Student: The target is an M15 family metallopeptidase from Bacillaceae.

Target sequence: MAEKIGLQTLVDRSIRNMGDGINSVVKEGAIEMIKQAYKEGIFVQITAGYRSIAEQNKLYAQGRTDSGKIVTNARGGQSNHNYGLAVDYVLLSSDGKKPLWTVNEKWRRVAQIGKSLGFSWGGIGRVLRTTHILK

Starting minibinder sequence: DERKELIEEMENILSFQKNHGFSVDTPKAQEFIKALEDLKKGKGDLEETKKINEKMKELASKQLKDYLQ

Co-folded model of the target and the binder:
Amino acid sequence: MAEKIGLQTLVDRSIRNMGDGINSVVKEGAIEMIKQAYKEGIFVQITAGYRSIAEQNKLYAQGRTDSGKIVTNARGGQSNHNYGLAVDYVLLSSDGKKPLWTVNEKWRRVAQIGKSLGFSWGGIGRVLRTTHILK
Amino acid sequence: DERKELIEEMENILSFQKNHGFSVDTPKAQEFIKALEDLKKGKGDLEETKKINEKMKELASKQLKDYLQ
Repeated sequence: MAEKIGLQTLVDRSIRNMGDGINSVVKEGAIEMIKQAYKEGIFVQITAGYRSIAEQNKLYAQGRTDSGKIVTNARGGQSNHNYGLAVDYVLLSSDGKKPLWTVNEKWRRVAQIGKSLGFSWGGIGRVLRTTHILK
Repeated sequence: DERKELIEEMENILSFQKNHGFSVDTPKAQEFIKALEDLKKGKGDLEETKKINEKMKELASKQLKDYLQ
């Protein structure tokens, strides 16, 4: 039987990936989302949270002043990540060694858990707090 | 349907790469993006697109493993 990744490993890595700029309520909610998913056999790894204005402007430049495909219509200061109000995540296999990229019932279940914790759905693999977010 | 699911998976992978600053200007990434866009337009070969996706999925999985330590 394969060794299951520990909950604390997922939480510790996720806290690191959320960054110090993450909103404290979002941080606690993301940790609880990981814990609740874990109880259901779903292994959530936060991959990003706070994104600086400079980082956001770099993403915005893609497909405009920089090469590549347009990936966002948000300039620096226009993304929930810039205020620590959004987190991105992926799902992992039970041993934590492989990402599960197929968008399936587990991905949808994590989004439901996030919603129950006060997050809104921000797209596949993203949740955010909408009660304080402009339209 | 199988096409919708493939589109969602490909978009998931692409979003991960962009969020972590991995270049999408490489020939492999551009091939992937074109296949995704064609599929969204109701074009392209589903089986060929799956092969393109599998190659990018391997790269993205390695990128994530390196990122997580």

Tutor: None of these binders has been made or tested, so every structure and binding effect here is a prediction.

Student: Would you expect E9G with Q69K to help the binder engage the target?

Tutor: No, the pair should hinder engagement. In the binder's first helix, Glu9 rests against target Trp101 and Thr102 and hydrogen bonds to Thr102, whereas glycine only grazes that region. The binder's terminal residue 69 makes little contact as either glutamine or lysine. Losing the glutamate seems the likelier cause, though the edits aren't separated.

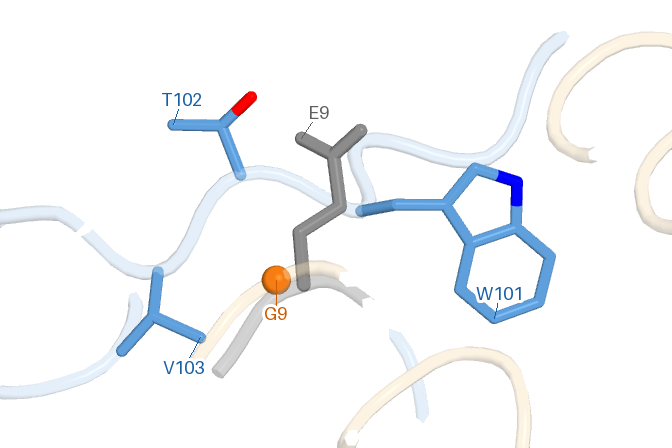
E9G, with the old side chain in gray, the new residue in orange and target Trp101, Thr102 and Val103 in blue. Only one of the repeated predictions is pictured each time, with dashes for its possible hydrogen bonds; the text goes by what most predictions agree on, which may be fewer bonds.

Student: Does E8M weaken or strengthen the association?

Tutor: It is predicted to weaken it. Binder Glu8, also in the first helix, lies against target Val103 and forms a salt bridge with Arg108. Methionine has no charge to offer and touches target Asn104 instead, apparently a poor exchange.

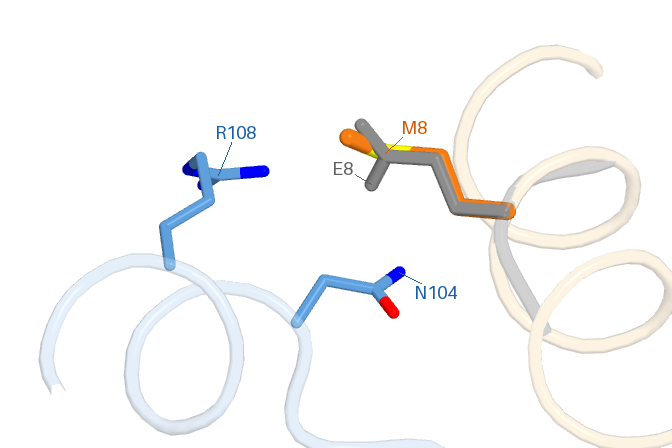
E8M beside target Asn104 and Arg108, with the old binder laid onto the new pose.

Student: What is the expected effect of K57F with L64M?

Tutor: They are expected to diminish binding. Both sit in the binder's third helix. Phe57 meets target Trp101 as the lysine does, and Met64 adds target Leu92 to the leucine's contacts with Val90 and Pro99. Elsewhere, binder Asp25 gains target Lys69, but binder Lys18 and Leu68 part from target Val71 and Gln45. Those losses may matter, but neither edit can be singled out.

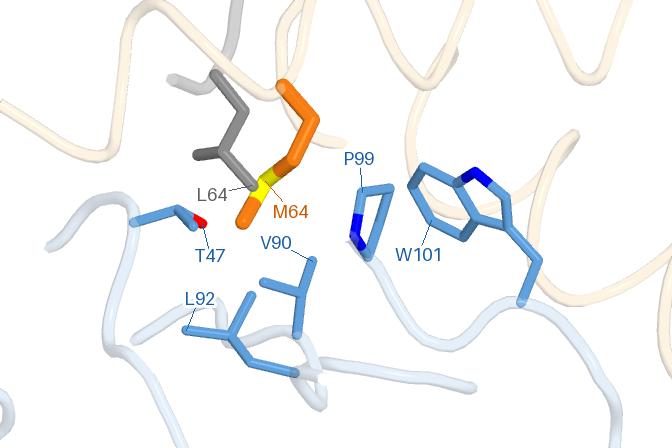
L64M among target Val90, Leu92, Pro99 and Trp101.

Student: Do E9K and N19R make this a better binder?

Tutor: No, a far worse one in the predictions, with no reliable placement on the target. In the incumbent, still the starting design, Asn19 in the first helix hydrogen bonds to target Asp88 and Arg126. A long, positive arginine could fit poorly beside Arg126, while E9K reverses the charge of the residue bonding to target Thr102. Both explanations are inferences from the old contacts.

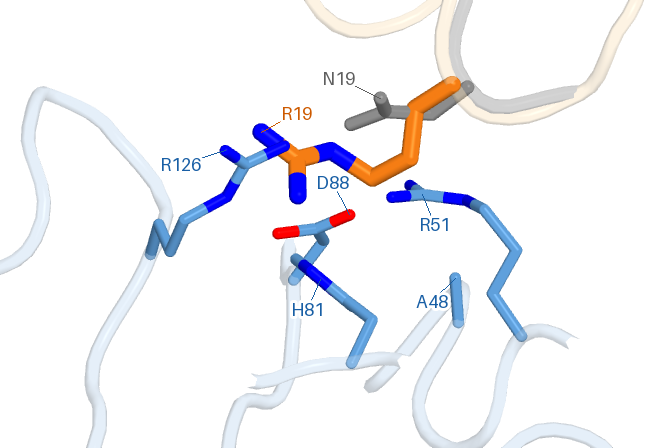
N19R laid onto the earlier design's pose, near target Arg51, Asp88 and Arg126.

Student: Should E8Y with Y67T help engagement?

Tutor: No, they are expected to hinder it. Binder Tyr8 keeps contact with target Val103 but cannot form the salt bridge. In the third helix, binder Tyr67 leans on target Asn17 and hydrogen bonds to the backbone of Thr47, while the shorter threonine hardly reaches them. Either loss could contribute.

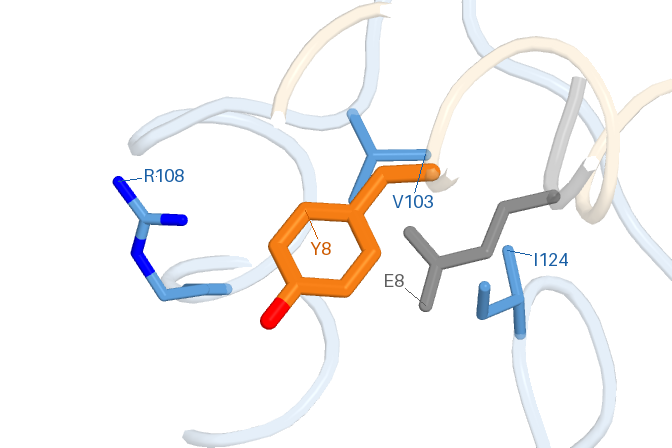
E8Y beside target Val103, Arg108 and Ile124.

Student: Does I13E with D25P strengthen or weaken the association?

Tutor: It is predicted to weaken it greatly, and no dependable bound arrangement emerges. Ile13 in the binder's first helix normally sits against target Trp101, where a charge is probably unwelcome. Asp25, in a binder loop, hydrogen bonds to the backbone of target Gly68, and proline would remove its polar side chain and restrict the loop.

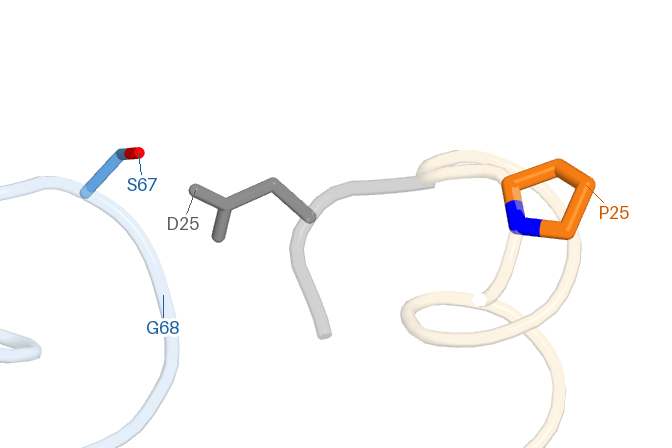
D25P laid onto the earlier design's pose, near target Ser67 and Gly68.

Student: What effect is L64F expected to have?

Tutor: It is expected to enhance binding. Binder Phe64 keeps the leucine's contacts with target Val90 and Pro99 and extends to Gln45 and Leu92. The broad ring seems to cover this largely nonpolar patch more fully. Nearby, binder Leu68 now rests on target Thr47 and uses its backbone to hydrogen bond to Gln45, while binder Ser61 leaves target Pro99. This design becomes the incumbent.

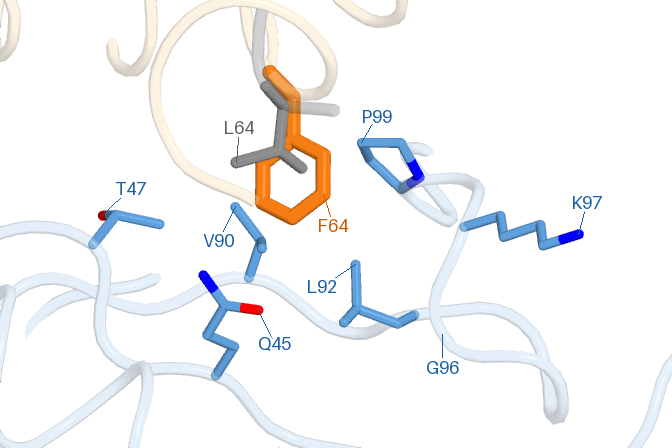
L64F among target Gln45, Val90, Leu92 and Pro99.

Student: Does adding V24L and S61N make a better binder?

Tutor: Yes, according to the predictions. In the binder loop, Val24 has no lasting contact, but the longer leucine reaches target Lys69. In the third helix, Asn61 hydrogen bonds to target Trp101 just as serine does. The new loop contact is a plausible reason, although the edits share the credit. Both carry forward with L64F.

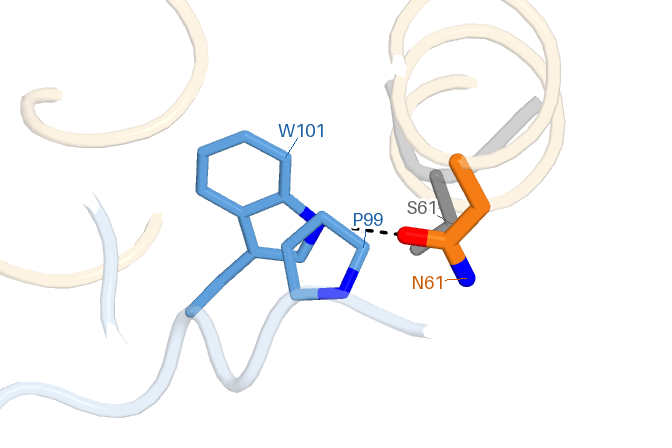
S61N beside target Pro99 and Trp101.

Student: Would you expect D25S with L68N to help the binder engage?

Tutor: No, they should hinder it severely. Binder Ser25 gives up the aspartate's hold on target Gly68, and neighboring Leu24 comes away from target Lys69. Binder Asn68 hydrogen bonds to target Gln45 but lacks the leucine's packing against Thr47. New contacts from binder Phe64 and Tyr67 apparently don't compensate.

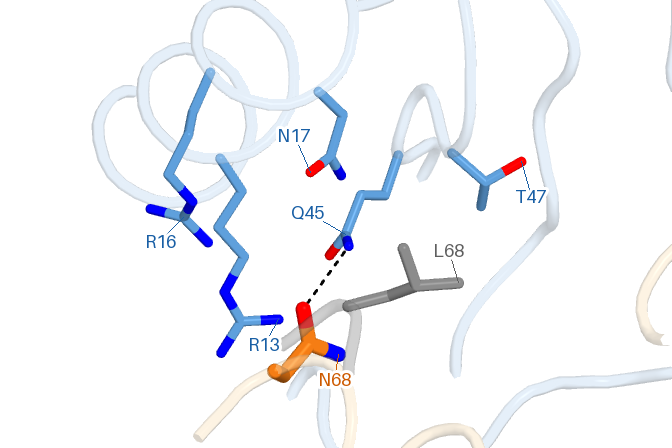
L68N near target Asn17, Gln45 and Thr47.

Student: Does the E9W variant weaken or strengthen the association?

Tutor: It greatly weakens the modelled association. Binder Trp9 spreads beyond target Trp101 and Thr102 to Val103, Trp107 and Ile124, but the hydrogen bond to Thr102 disappears and the binder shifts. Binder Glu8 and Asn12 both lose target Val103, and Asn12 loses its bond to the Trp101 backbone. The large ring seems to gain its contacts at its neighbors' expense.

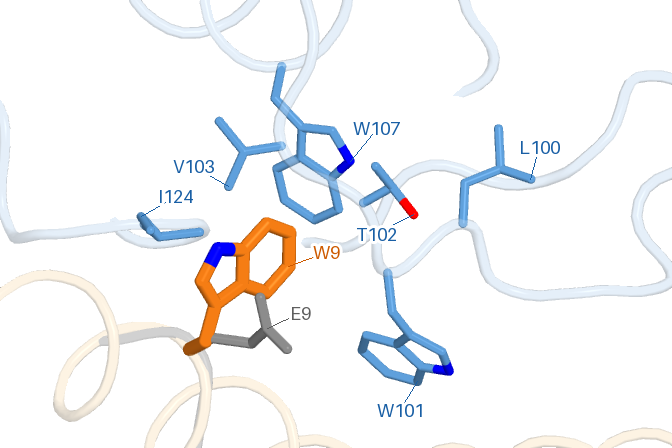
E9W among target Trp101, Thr102, Val103, Trp107 and Ile124, with the old binder laid onto the new pose.

Student: In short, what should H20F do to binding?

Tutor: It is expected to diminish it. Either ring at this position in the binder's first helix lies against target Thr47, and binder Glu9 even regains a hydrogen bond to the backbone of target Thr102. The contacts don't explain the result, though the smaller, more polar histidine may suit the site better.

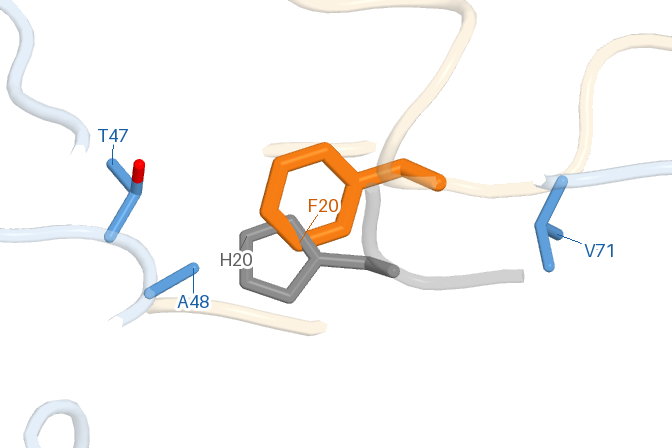
H20F beside target Thr47, Ala48 and Val71.

Student: Is the binder any better with D25Y and L68S?

Tutor: No, it is predicted to be far worse. Binder Tyr25 lies across target Gly68 and Lys69 without the aspartate's hydrogen bond, and binder Leu24 moves from Lys69 to Val71. Binder Ser68 loses both the backbone bond to target Gln45 and the packing against Thr47. As with D25S and L68N, the positions change together, so their separate costs are unknown.

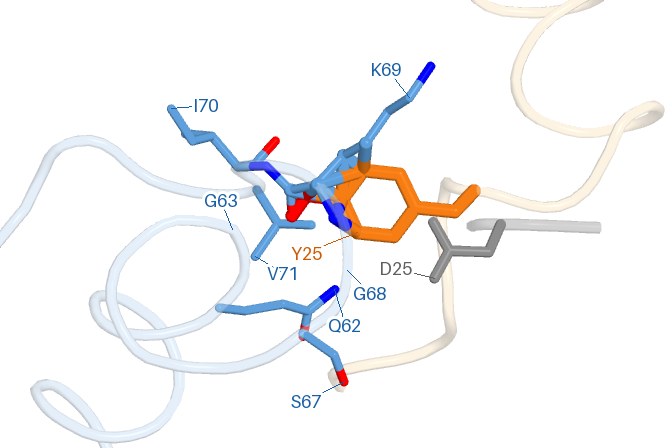
D25Y beside target Gly68, Lys69 and Val71.

Student: Would N12F be expected to help engagement?

Tutor: No, it should hinder it. Asn12 in the binder's first helix hydrogen bonds to the backbone of target Trp101 while nestling against Val103, Trp107 and Ile124. Phenylalanine touches target Trp101, Trp107, Ile124 and Gly125, but its ring cannot supply that bond. Even among nonpolar side chains, a backbone group may need a polar partner.

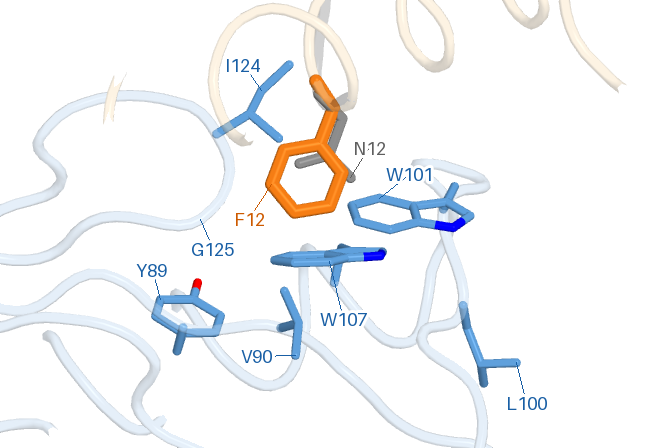
N12F among target Trp101, Trp107, Ile124 and Gly125.

Student: Do F16W and A60I together weaken or strengthen the association?

Tutor: They are predicted to weaken it sharply. Binder positions 16 and 60, in the first and third helices, touch target Trp101 both before and after. Farther along, binder Phe64 loses target Gln45, and binder Leu68 loses Gln45 and Thr47, despite gains elsewhere such as the restored salt bridge from binder Glu8. Extra bulk around the tryptophan may disturb how the third helix sits.

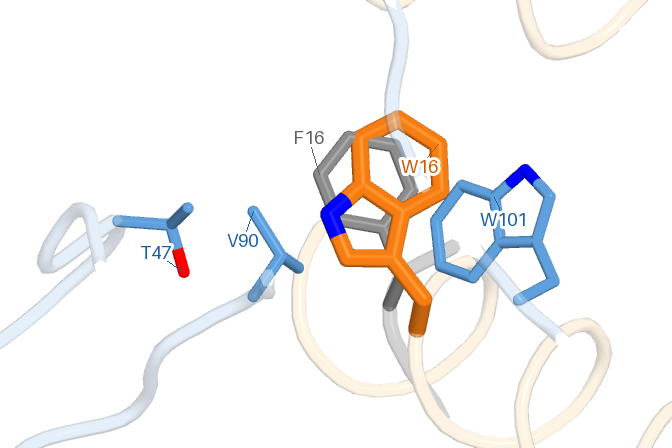
F16W near target Thr47, Val90 and Trp101.

Student: What is the expected effect of T49I with L68I?

Tutor: They are expected to enhance binding. Binder Ile68 stays against target Thr47, its backbone hydrogen bond moves from target Gln45 to Asn17, and binder Gln69 gains a bond to the backbone of target Gly96. Position 49, in the binder's third helix, makes no persistent target contact either way, so any benefit there would presumably be indirect. Neither edit is isolated, and both join the incumbent.

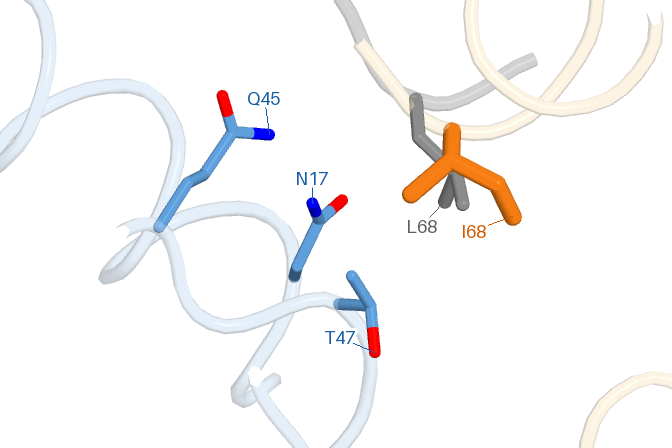
L68I beside target Asn17, Gln45 and Thr47.

Student: Do H20Q and S23D make it a better binder?

Tutor: No, the prediction is a much worse one. Binder Gln20 trades the histidine's packing against target Thr47 for a hydrogen bond to its backbone, while loop position 23 stays without stable contact. Binder Asn19 and Tyr67 gain hydrogen bonds too, but binder Ile68 loses target Asn17 and Thr47, and binder Gln69 leaves target Arg13. The added bonds seem not to repay what is lost.

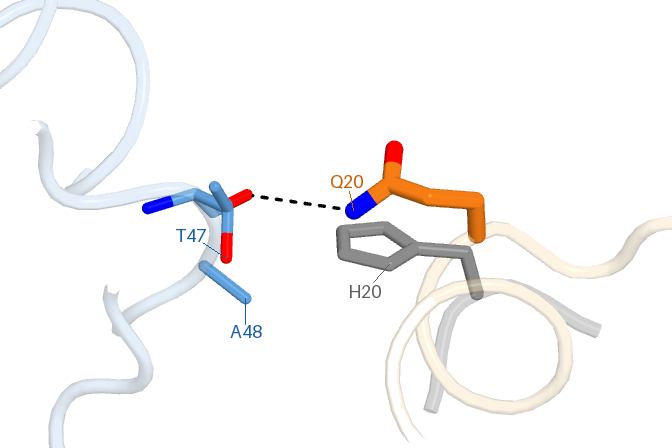
H20Q beside target Thr47 and Ala48.

Student: Which design is best overall?

Tutor: The incumbent carrying V24L, T49I, S61N, L64F and L68I. It is predicted to bind far better than the start, and its interface is modelled with confidence.

Its sequence: DERKELIEEMENILSFQKNHGFSLDTPKAQEFIKALEDLKKGKGDLEEIKKINEKMKELANKQFKDYIQ

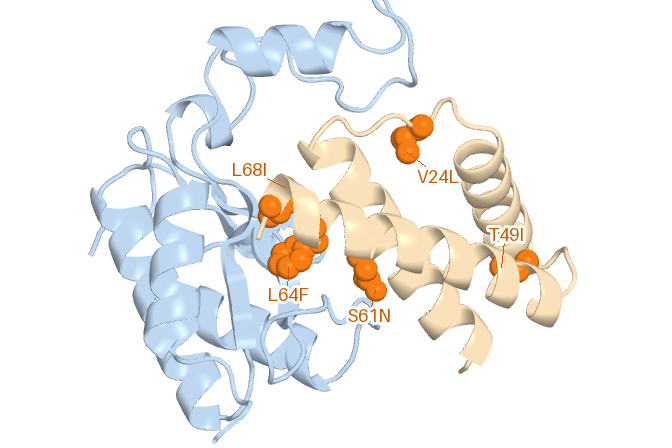
The whole final complex, with the target in pale blue, the binder in pale orange and side chains that differ from the start as orange spheres.

Student: What does this target want from a binder?

Tutor: The predictions favor surrounding target Trp101 with binder Ile13, Phe16, Lys57 and a small Ala60, plus a hydrogen bond from Asn61. They favor an aromatic Phe64 over target Val90, Leu92 and Pro99, the one gain traceable to a single edit. They also favor aliphatic side chains at binder positions 24 and 68, against target Lys69 and Thr47, though that evidence comes from paired edits.

The favored designs keep their polar binder residues as well: Glu8 by target Val103, Glu9 bonding to Thr102, Asn12 to the Trp101 backbone, Asn19 to Arg126 and Asp25 to the Gly68 backbone, with His20 against Thr47. The predictions discourage large nonpolar replacements at binder positions 8, 9, 12 and 20, and enlarging 16 and 60 together. Paired edits also caution against charge at 13, arginine at 19 and small polar residues at 68. Added bulk appears useful where it reaches new target surface while leaving these polar anchors in place.